The target is a DUF4326 domain-containing protein, a family whose name simply marks a domain of unknown function; the sequence shown may be one domain of the full protein. The binder is a nanobody, a single antibody domain that reaches its target mainly through three loops, CDR1, CDR2 and CDR3.

Target sequence: MKIVHCKKAPYDVYIGRPSKWGNPFTVADWGHGVAIAKYKSYVLDKLRSGEWTEDELVNELGGKTLGCWCHPKPCHGDVLKDVVNGIIFYKRLGMSYTKQIYKT

Starting binder sequence: QVQLVESGGGLVQPGGSLRLSCAASGIIDDILAMGWYRQAPGKQRELVARSISGTLTDYADSVKGRFTISRDNDKSTVYLQMNSLKPEDTAVYYCNIDVYYRRTGKVEESWGQGTQVTVSS

A model of the two together, with the target as the first chain:
């Protein structure tokens, strides 16, 4: 998976607002680092609740080039990349990434 | 193809420490996991520690609290800090990597040649 600036390079999937993948936590409201940390919790909550499925994330984002406004700065796209790659790893083993994250 | 270069093995006394390093090179798209396995004579190869994408880390029960895995994402390098070493930690330690390639849709696993760790008086 690769992240590019949506105005500077071609991409497969737009991940900014108002897309499904957009970060609802704005930098204006929370600051850069907090907005990204909140997005991580948001993505994990979507998976835990079943509103997003692991197959959905892999099929739509796996190995894709993602377009966002914040590249090359760290952004919510890095969260999507890490989560999707974790899902791909466990899927090959017949296991659920979401179950592993919430294992006690 | 991916090449793995291990270093840092050797002979130490019980209670000693070693730090293993493994550097990956070649065509590397998405690193899903990097880790360490070990094999003692007459035993099956076992997982020691593994760093998985999304900040998940697996440790064998026998090494928890003594060994620490870490990754340098910028250099495609994984480390294993081994503290409080015991004679039962004596084995050949192998580096392992899983890489996902979008072009093929396949996960490709690669292994290092191994480094000997010997814990003896």

Residues are numbered sequentially along each chain, not by an antibody scheme. Every structure and every effect on binding described here is computed, presumably a reasonable guess from a structure prediction model, and not a laboratory measurement.

The site on the target is mostly helical. Its centre is greasy and aromatic, with Ile88, Phe89, Tyr90, Tyr97 and Ile101. Around this lie polar and charged groups, including Asp82, Asn85 and Arg92, while Met1 and Gly63 come from loops. In the starting model, the binder's Leu32, Ala33, Arg50, Ile52 and Leu56 cover the greasy centre. Its Asp30 and Ser53 form hydrogen bonds at the rim, and its Asp98 forms a salt bridge with the target's Arg92.

Each variant below carries one mutation and is compared with the reference, the best design so far. The starting binder is the first reference.

## Ile52Met

With Ile52Met, this binder is predicted to grip the target much worse. Ile52 sits in CDR2, where it lies against the target's Phe89 and Tyr90. For the methionine variant the model gives no pose firm enough to read, so its new contacts are unknown. Methionine is also greasy, but longer and more flexible, and may fill the space beside these two rings less well. The reference is unchanged.

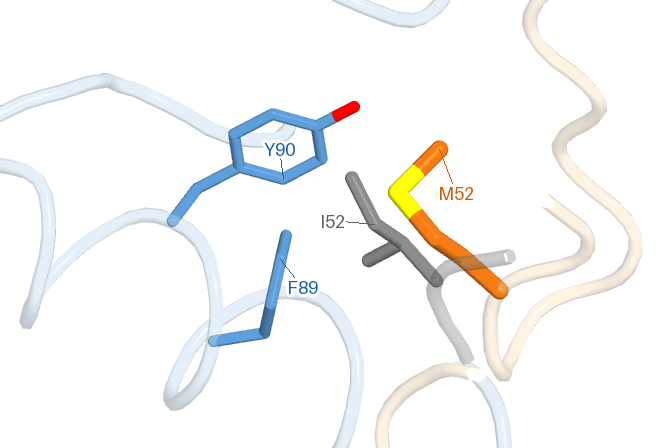
Ile52Met beside the target's Phe89 and Tyr90, with the old side chain in gray, the new one in orange and the target residues in blue. Here and below, any dashes link polar atoms that lie close in one sampled model; only those that persist from model to model count as bonds in the text.

## Thr55Ser

If the binder undergoes Thr55Ser, its complex with the target is expected to form more readily. Thr55, also in CDR2, makes only slight contact with the target's Lys40. Serine forms a hydrogen bond with that lysine. Next door, the binder's Gly54 gains two hydrogen bonds through its backbone, one with the backbone of the target's Asp82 and one to Tyr97. Serine keeps the hydroxyl group of threonine but is smaller, which may let the loop settle closer. This variant becomes the reference.

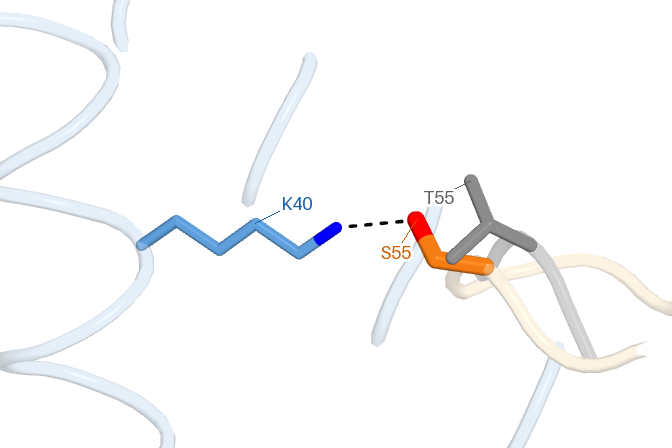
Thr55Ser and the target's Lys40.

## Gly54Glu

One would expect the Gly54Glu variant, compared with the reference, to bind the target more weakly. In the reference, Gly54 in CDR2 uses its backbone to hydrogen-bond with Asp82 and Tyr97 of the target. With glutamate both bonds disappear, and the new side chain only grazes Lys40 and Asp82. The neighbouring Ser53 also loses its hydrogen bond to the backbone of Asp82 and its contact with Asn85. A likely reason is that a bulky, negatively charged side chain is unwelcome so close to the target's own acidic Asp82. The mutation is not kept.

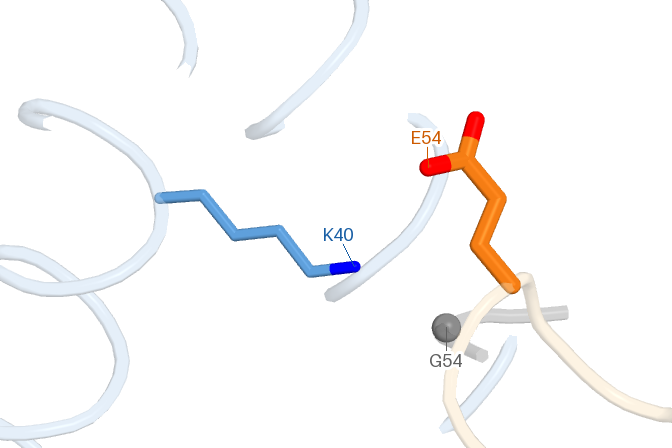
Gly54Glu near the target's Lys40, with the old binder laid onto the new pose.

## Ser53Thr

With Ser53Thr, this binder is predicted to grip the target far worse. The side chain of Ser53, in CDR2, hydrogen-bonds to the backbone of the target's Asp82 and rests against Asn85. Threonine retains both contacts and even adds a hydrogen bond to the side chain of Asp82. The only listed loss is elsewhere, where the binder's Leu56 no longer touches Gln100. These contacts do not account for so large a drop; the extra methyl group may be a tight fit, but that is a guess. The reference keeps Ser53.

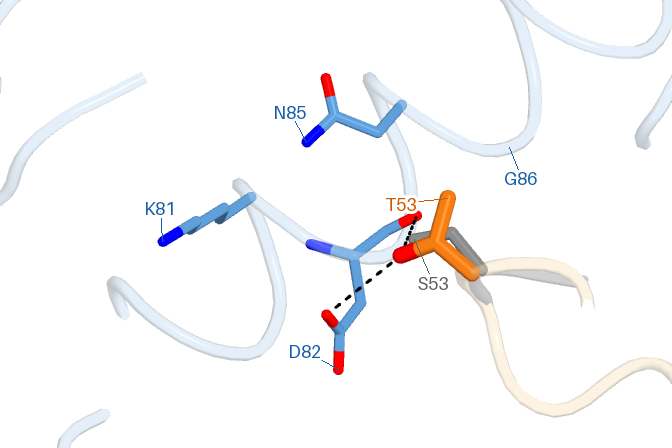
Ser53Thr among the target's Lys81, Asp82, Asn85 and Gly86.

## Tyr100Arg

If the binder undergoes Tyr100Arg, its complex with the target is expected to form far less readily. Tyr100 belongs to CDR3, and its aromatic side chain lies against the target's Ile88. The model cannot place the arginine variant reliably, so what arginine would touch is unclear. Trading an aromatic ring for a positive charge beside a greasy isoleucine is a plausible cause. The reference stays as it is.

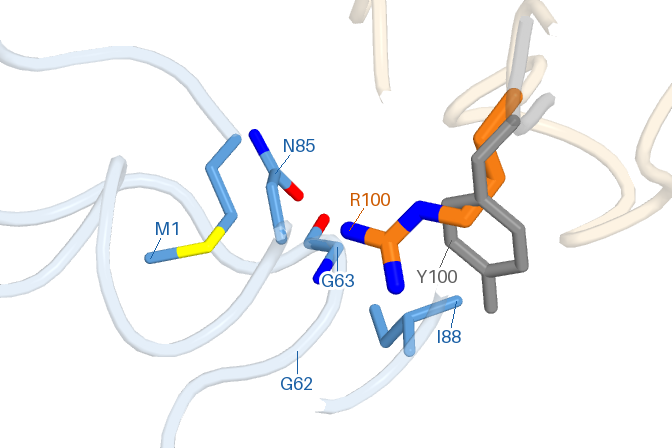
Tyr100Arg near the target's Met1, Gly62, Gly63, Asn85 and Ile88, with the variant laid onto the earlier design's pose.

## Leu32Met

One would expect the Leu32Met variant, compared with the reference, to bind the target much more weakly. Leu32, in CDR1, touches three target residues at once: Asn85, Ile88 and Phe89. With methionine, the predicted pose is too uncertain to interpret. Since methionine is greasy too, the loss suggests that the shape of the side chain matters here as well as its character. Leu32 remains in the reference.

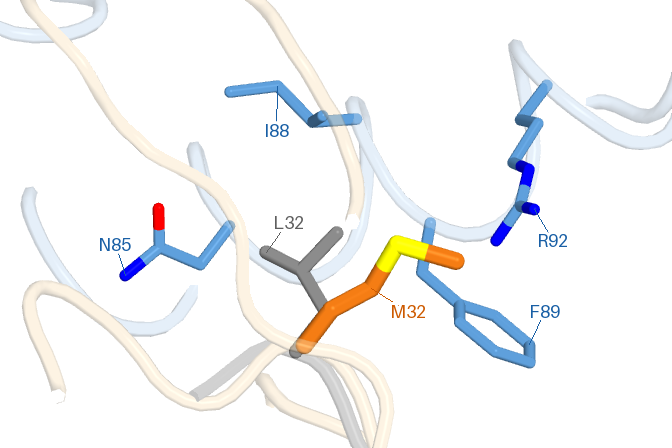
Leu32Met and the target's Asn85, Ile88, Phe89 and Arg92, with the variant laid onto the earlier design's pose.

## Arg102Lys

With Arg102Lys, this binder is predicted to grip the target about as well as before. Arg102, in CDR3, lies against the target's Gly63, and lysine does the same. Both side chains are long and positively charged, so the exchange probably changes little that the target can sense. With no predicted gain, the reference keeps arginine.

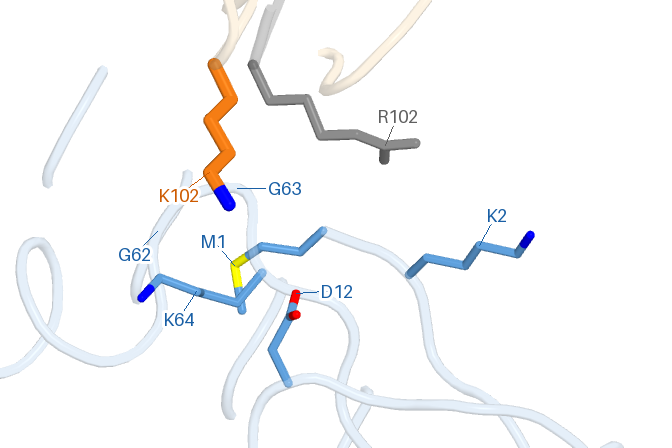
Arg102Lys near the target's Met1, Lys2, Asp12, Gly62, Gly63 and Lys64.

## Asp30Ala

If the binder undergoes Asp30Ala, its complex with the target is expected to form far less readily. In CDR1, the side chain of Asp30 hydrogen-bonds to the backbone of the target's Met1 and to Asn85, and it also lies against both residues. No dependable pose emerges for the alanine variant. Alanine's short, nonpolar side chain cannot form hydrogen bonds, which probably explains much of the loss. The mutation is dropped.

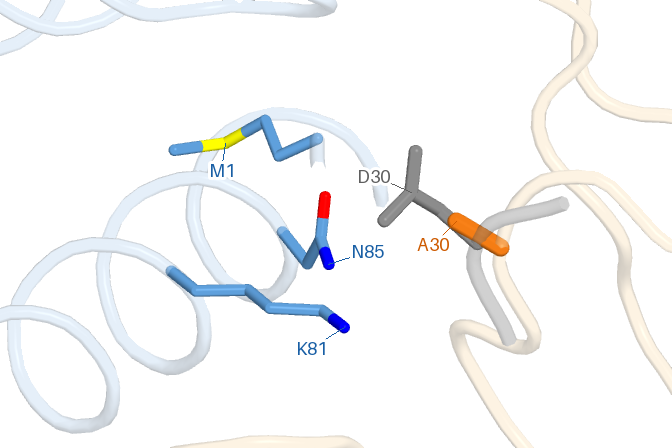
Asp30Ala and the target's Met1, Lys81 and Asn85, with the variant laid onto the earlier design's pose.

## Asp30Ser

One would expect the Asp30Ser variant, compared with the reference, to bind the target much more weakly. Serine preserves one part of what Asp30 does, the hydrogen bond to the backbone of Met1. It loses the hydrogen bond to Asn85 and the close contact with both target residues. Elsewhere, the binder's Ser53 gives up its hydrogen bond to the backbone of Asp82. Serine is polar but smaller than aspartate and uncharged, so it seems unable to do the whole job. Asp30 stays in the reference.

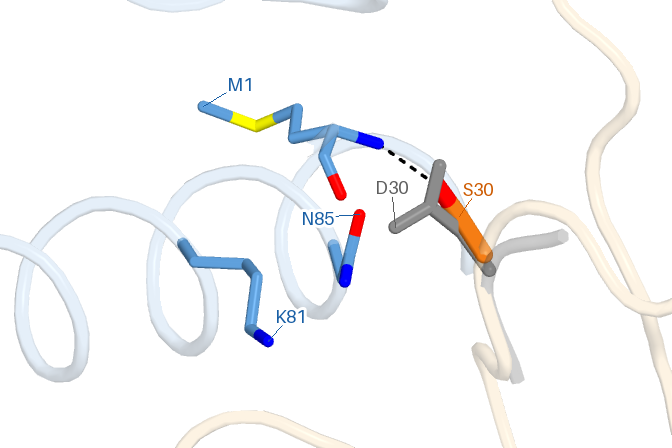
Asp30Ser and the target's Met1, Lys81 and Asn85.

## Asp98Gln

With Asp98Gln, this binder is predicted to grip the target far worse. Asp98, in CDR3, forms a salt bridge with the target's Arg92. The model offers no trustworthy pose for the glutamine variant. Glutamine is polar but carries no charge, so it cannot form that salt bridge, and this is the likeliest reason for the drop. The reference is not altered.

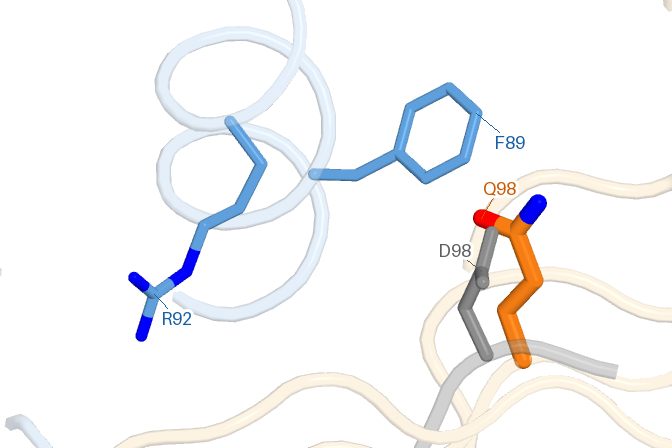
Asp98Gln near the target's Phe89 and Arg92.

## Asp98Glu

If the binder undergoes Asp98Glu, its complex with the target is expected to form about as readily. Glutamate, one carbon longer than aspartate, still makes the salt bridge with the target's Arg92. The binder's Ser53 loses its hydrogen bond to the backbone of Asp82, yet no clear penalty is predicted. The shared negative charge probably matters more here than the difference in length. As nothing is gained, Asp98 stays.

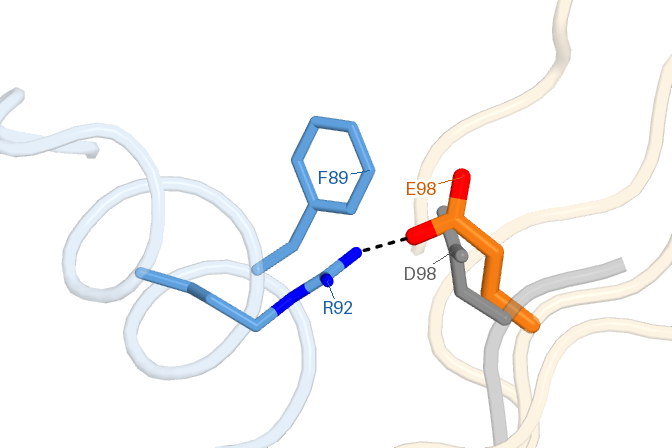
Asp98Glu near the target's Phe89 and Arg92.

## Leu32Asn

One would expect the Leu32Asn variant, compared with the reference, to bind the target more weakly. Asparagine still touches the target's Asn85 and Phe89 but no longer reaches Ile88. The surroundings change too: the binder's Asp30 exchanges its hydrogen bond with Asn85 for a salt bridge with Lys81, Asp58 gains a hydrogen bond to Tyr90, and Asp98 now rests against Phe89. These additions do not seem to make up for placing a polar side chain where a greasy one had met Ile88. The reference retains Leu32.

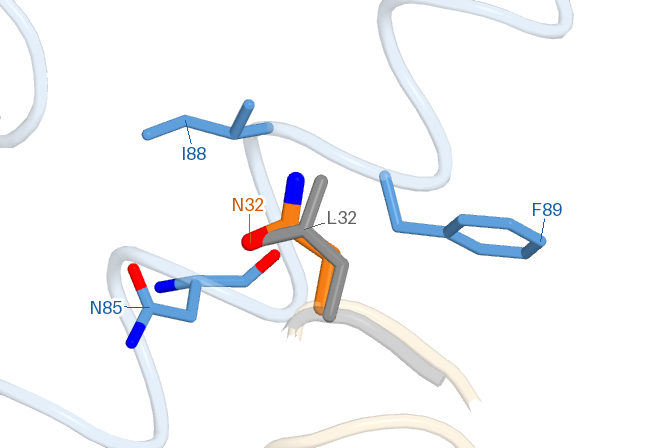
Leu32Asn and the target's Asn85, Ile88 and Phe89.

## Ala33Val

With Ala33Val, this binder is predicted to grip the target far worse. Ala33, in CDR1, sits directly against the ring of the target's Phe89. The valine variant yields no pose that can be relied on. Valine is just as nonpolar but bulkier, so crowding against Phe89 is a reasonable suspicion. Alanine is kept.

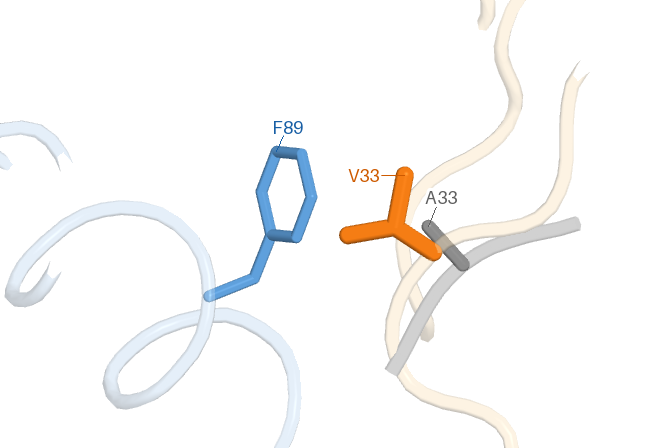
Ala33Val and the target's Phe89, with the variant laid onto the earlier design's pose.

## Arg102Gly

If the binder undergoes Arg102Gly, its complex with the target is expected to form more readily. The arginine in CDR3 lies against the target's Gly63, whereas glycine, which has no side chain, hardly meets it. The contacts alone do not explain a gain. They do fit the idea that a long, positively charged side chain earns little here, as lysine performs much like arginine. This variant becomes the new reference, alongside the earlier Thr55Ser.

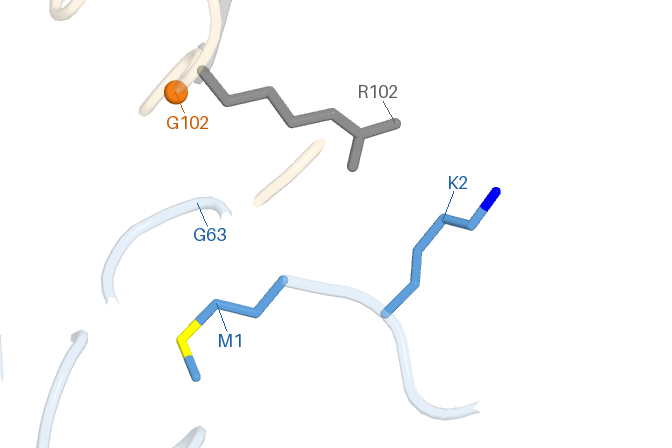
Arg102Gly near the target's Met1, Lys2 and Gly63.

## Leu32Ile

One would expect the Leu32Ile variant, compared with the reference, to bind the target more weakly. Isoleucine touches the same three target residues as leucine: Asn85, Ile88 and Phe89. The listed contacts therefore do not explain the loss. The two side chains are equally greasy and equal in size but branch differently, so shape is the likeliest remaining cause. Leu32 stays.

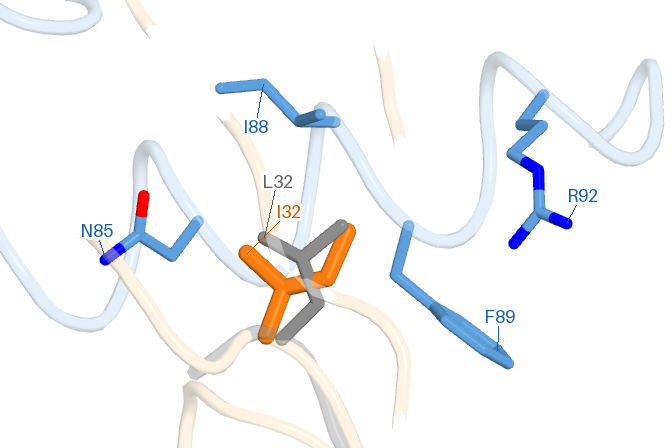
Leu32Ile and the target's Asn85, Ile88, Phe89 and Arg92.

## Tyr100Phe

With Tyr100Phe, this binder is predicted to grip the target about the same. Phenylalanine lies against the target's Ile88 just as tyrosine does. It differs only in lacking the hydroxyl group, which suggests that the aromatic ring does most of the work here. The reference keeps tyrosine.

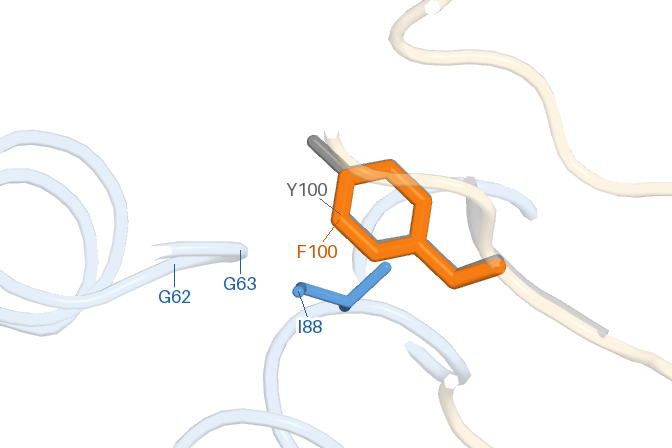
Tyr100Phe near the target's Gly62, Gly63 and Ile88.

## The final design

The best design is the starting binder with two mutations, Thr55Ser and Arg102Gly. It is predicted to bind the target much better than the starting binder does.

Final binder sequence: QVQLVESGGGLVQPGGSLRLSCAASGIIDDILAMGWYRQAPGKQRELVARSISGSLTDYADSVKGRFTISRDNDKSTVYLQMNSLKPEDTAVYYCNIDVYYGRTGKVEESWGQGTQVTVSS

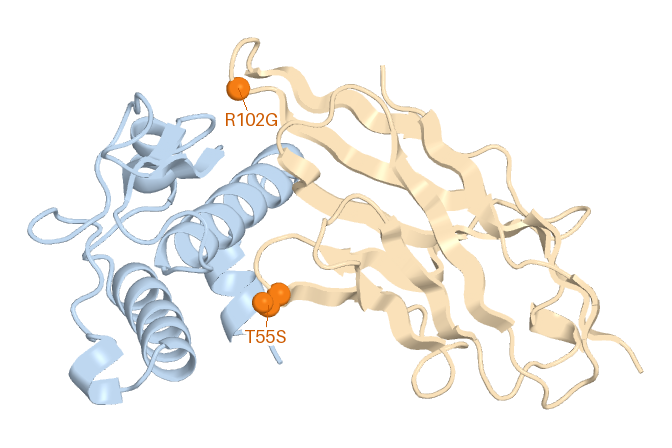
The whole final complex, with the target in pale blue, the binder in pale orange and the side chains that differ from the start as orange spheres.

## What this target wants from a binder

The predictions favor a greasy, closely fitted centre. Against Ile88 and Phe89 of the target, position 32 of the binder favors leucine: asparagine, isoleucine and methionine are all predicted to be worse, so being greasy is not sufficient. Position 33 favors small alanine over valine, and position 52 favors isoleucine over methionine. Position 100 favors an aromatic ring against Ile88, with or without a hydroxyl, and not a positive charge. Arg50 and Leu56 also touch the aromatic patch, but no mutation tests them.

Around the centre, charge and hydrogen bonding matter. Position 98 favors a negative charge facing the target's Arg92, and aspartate and glutamate serve about equally well. Position 30 favors aspartate, which reaches both Met1 and Asn85; neither alanine nor serine replaces it.

The stretch from 53 to 55 favors small residues: serine, glycine and serine. They sit close to the target's Asp82 and Lys40, and the predictions advise against a bulky acidic side chain at 54 or even one additional methyl group at 53, though the reason for the latter is unclear. At position 102, near Gly63, glycine is favored over a long basic side chain, again without a clear explanation from the contacts.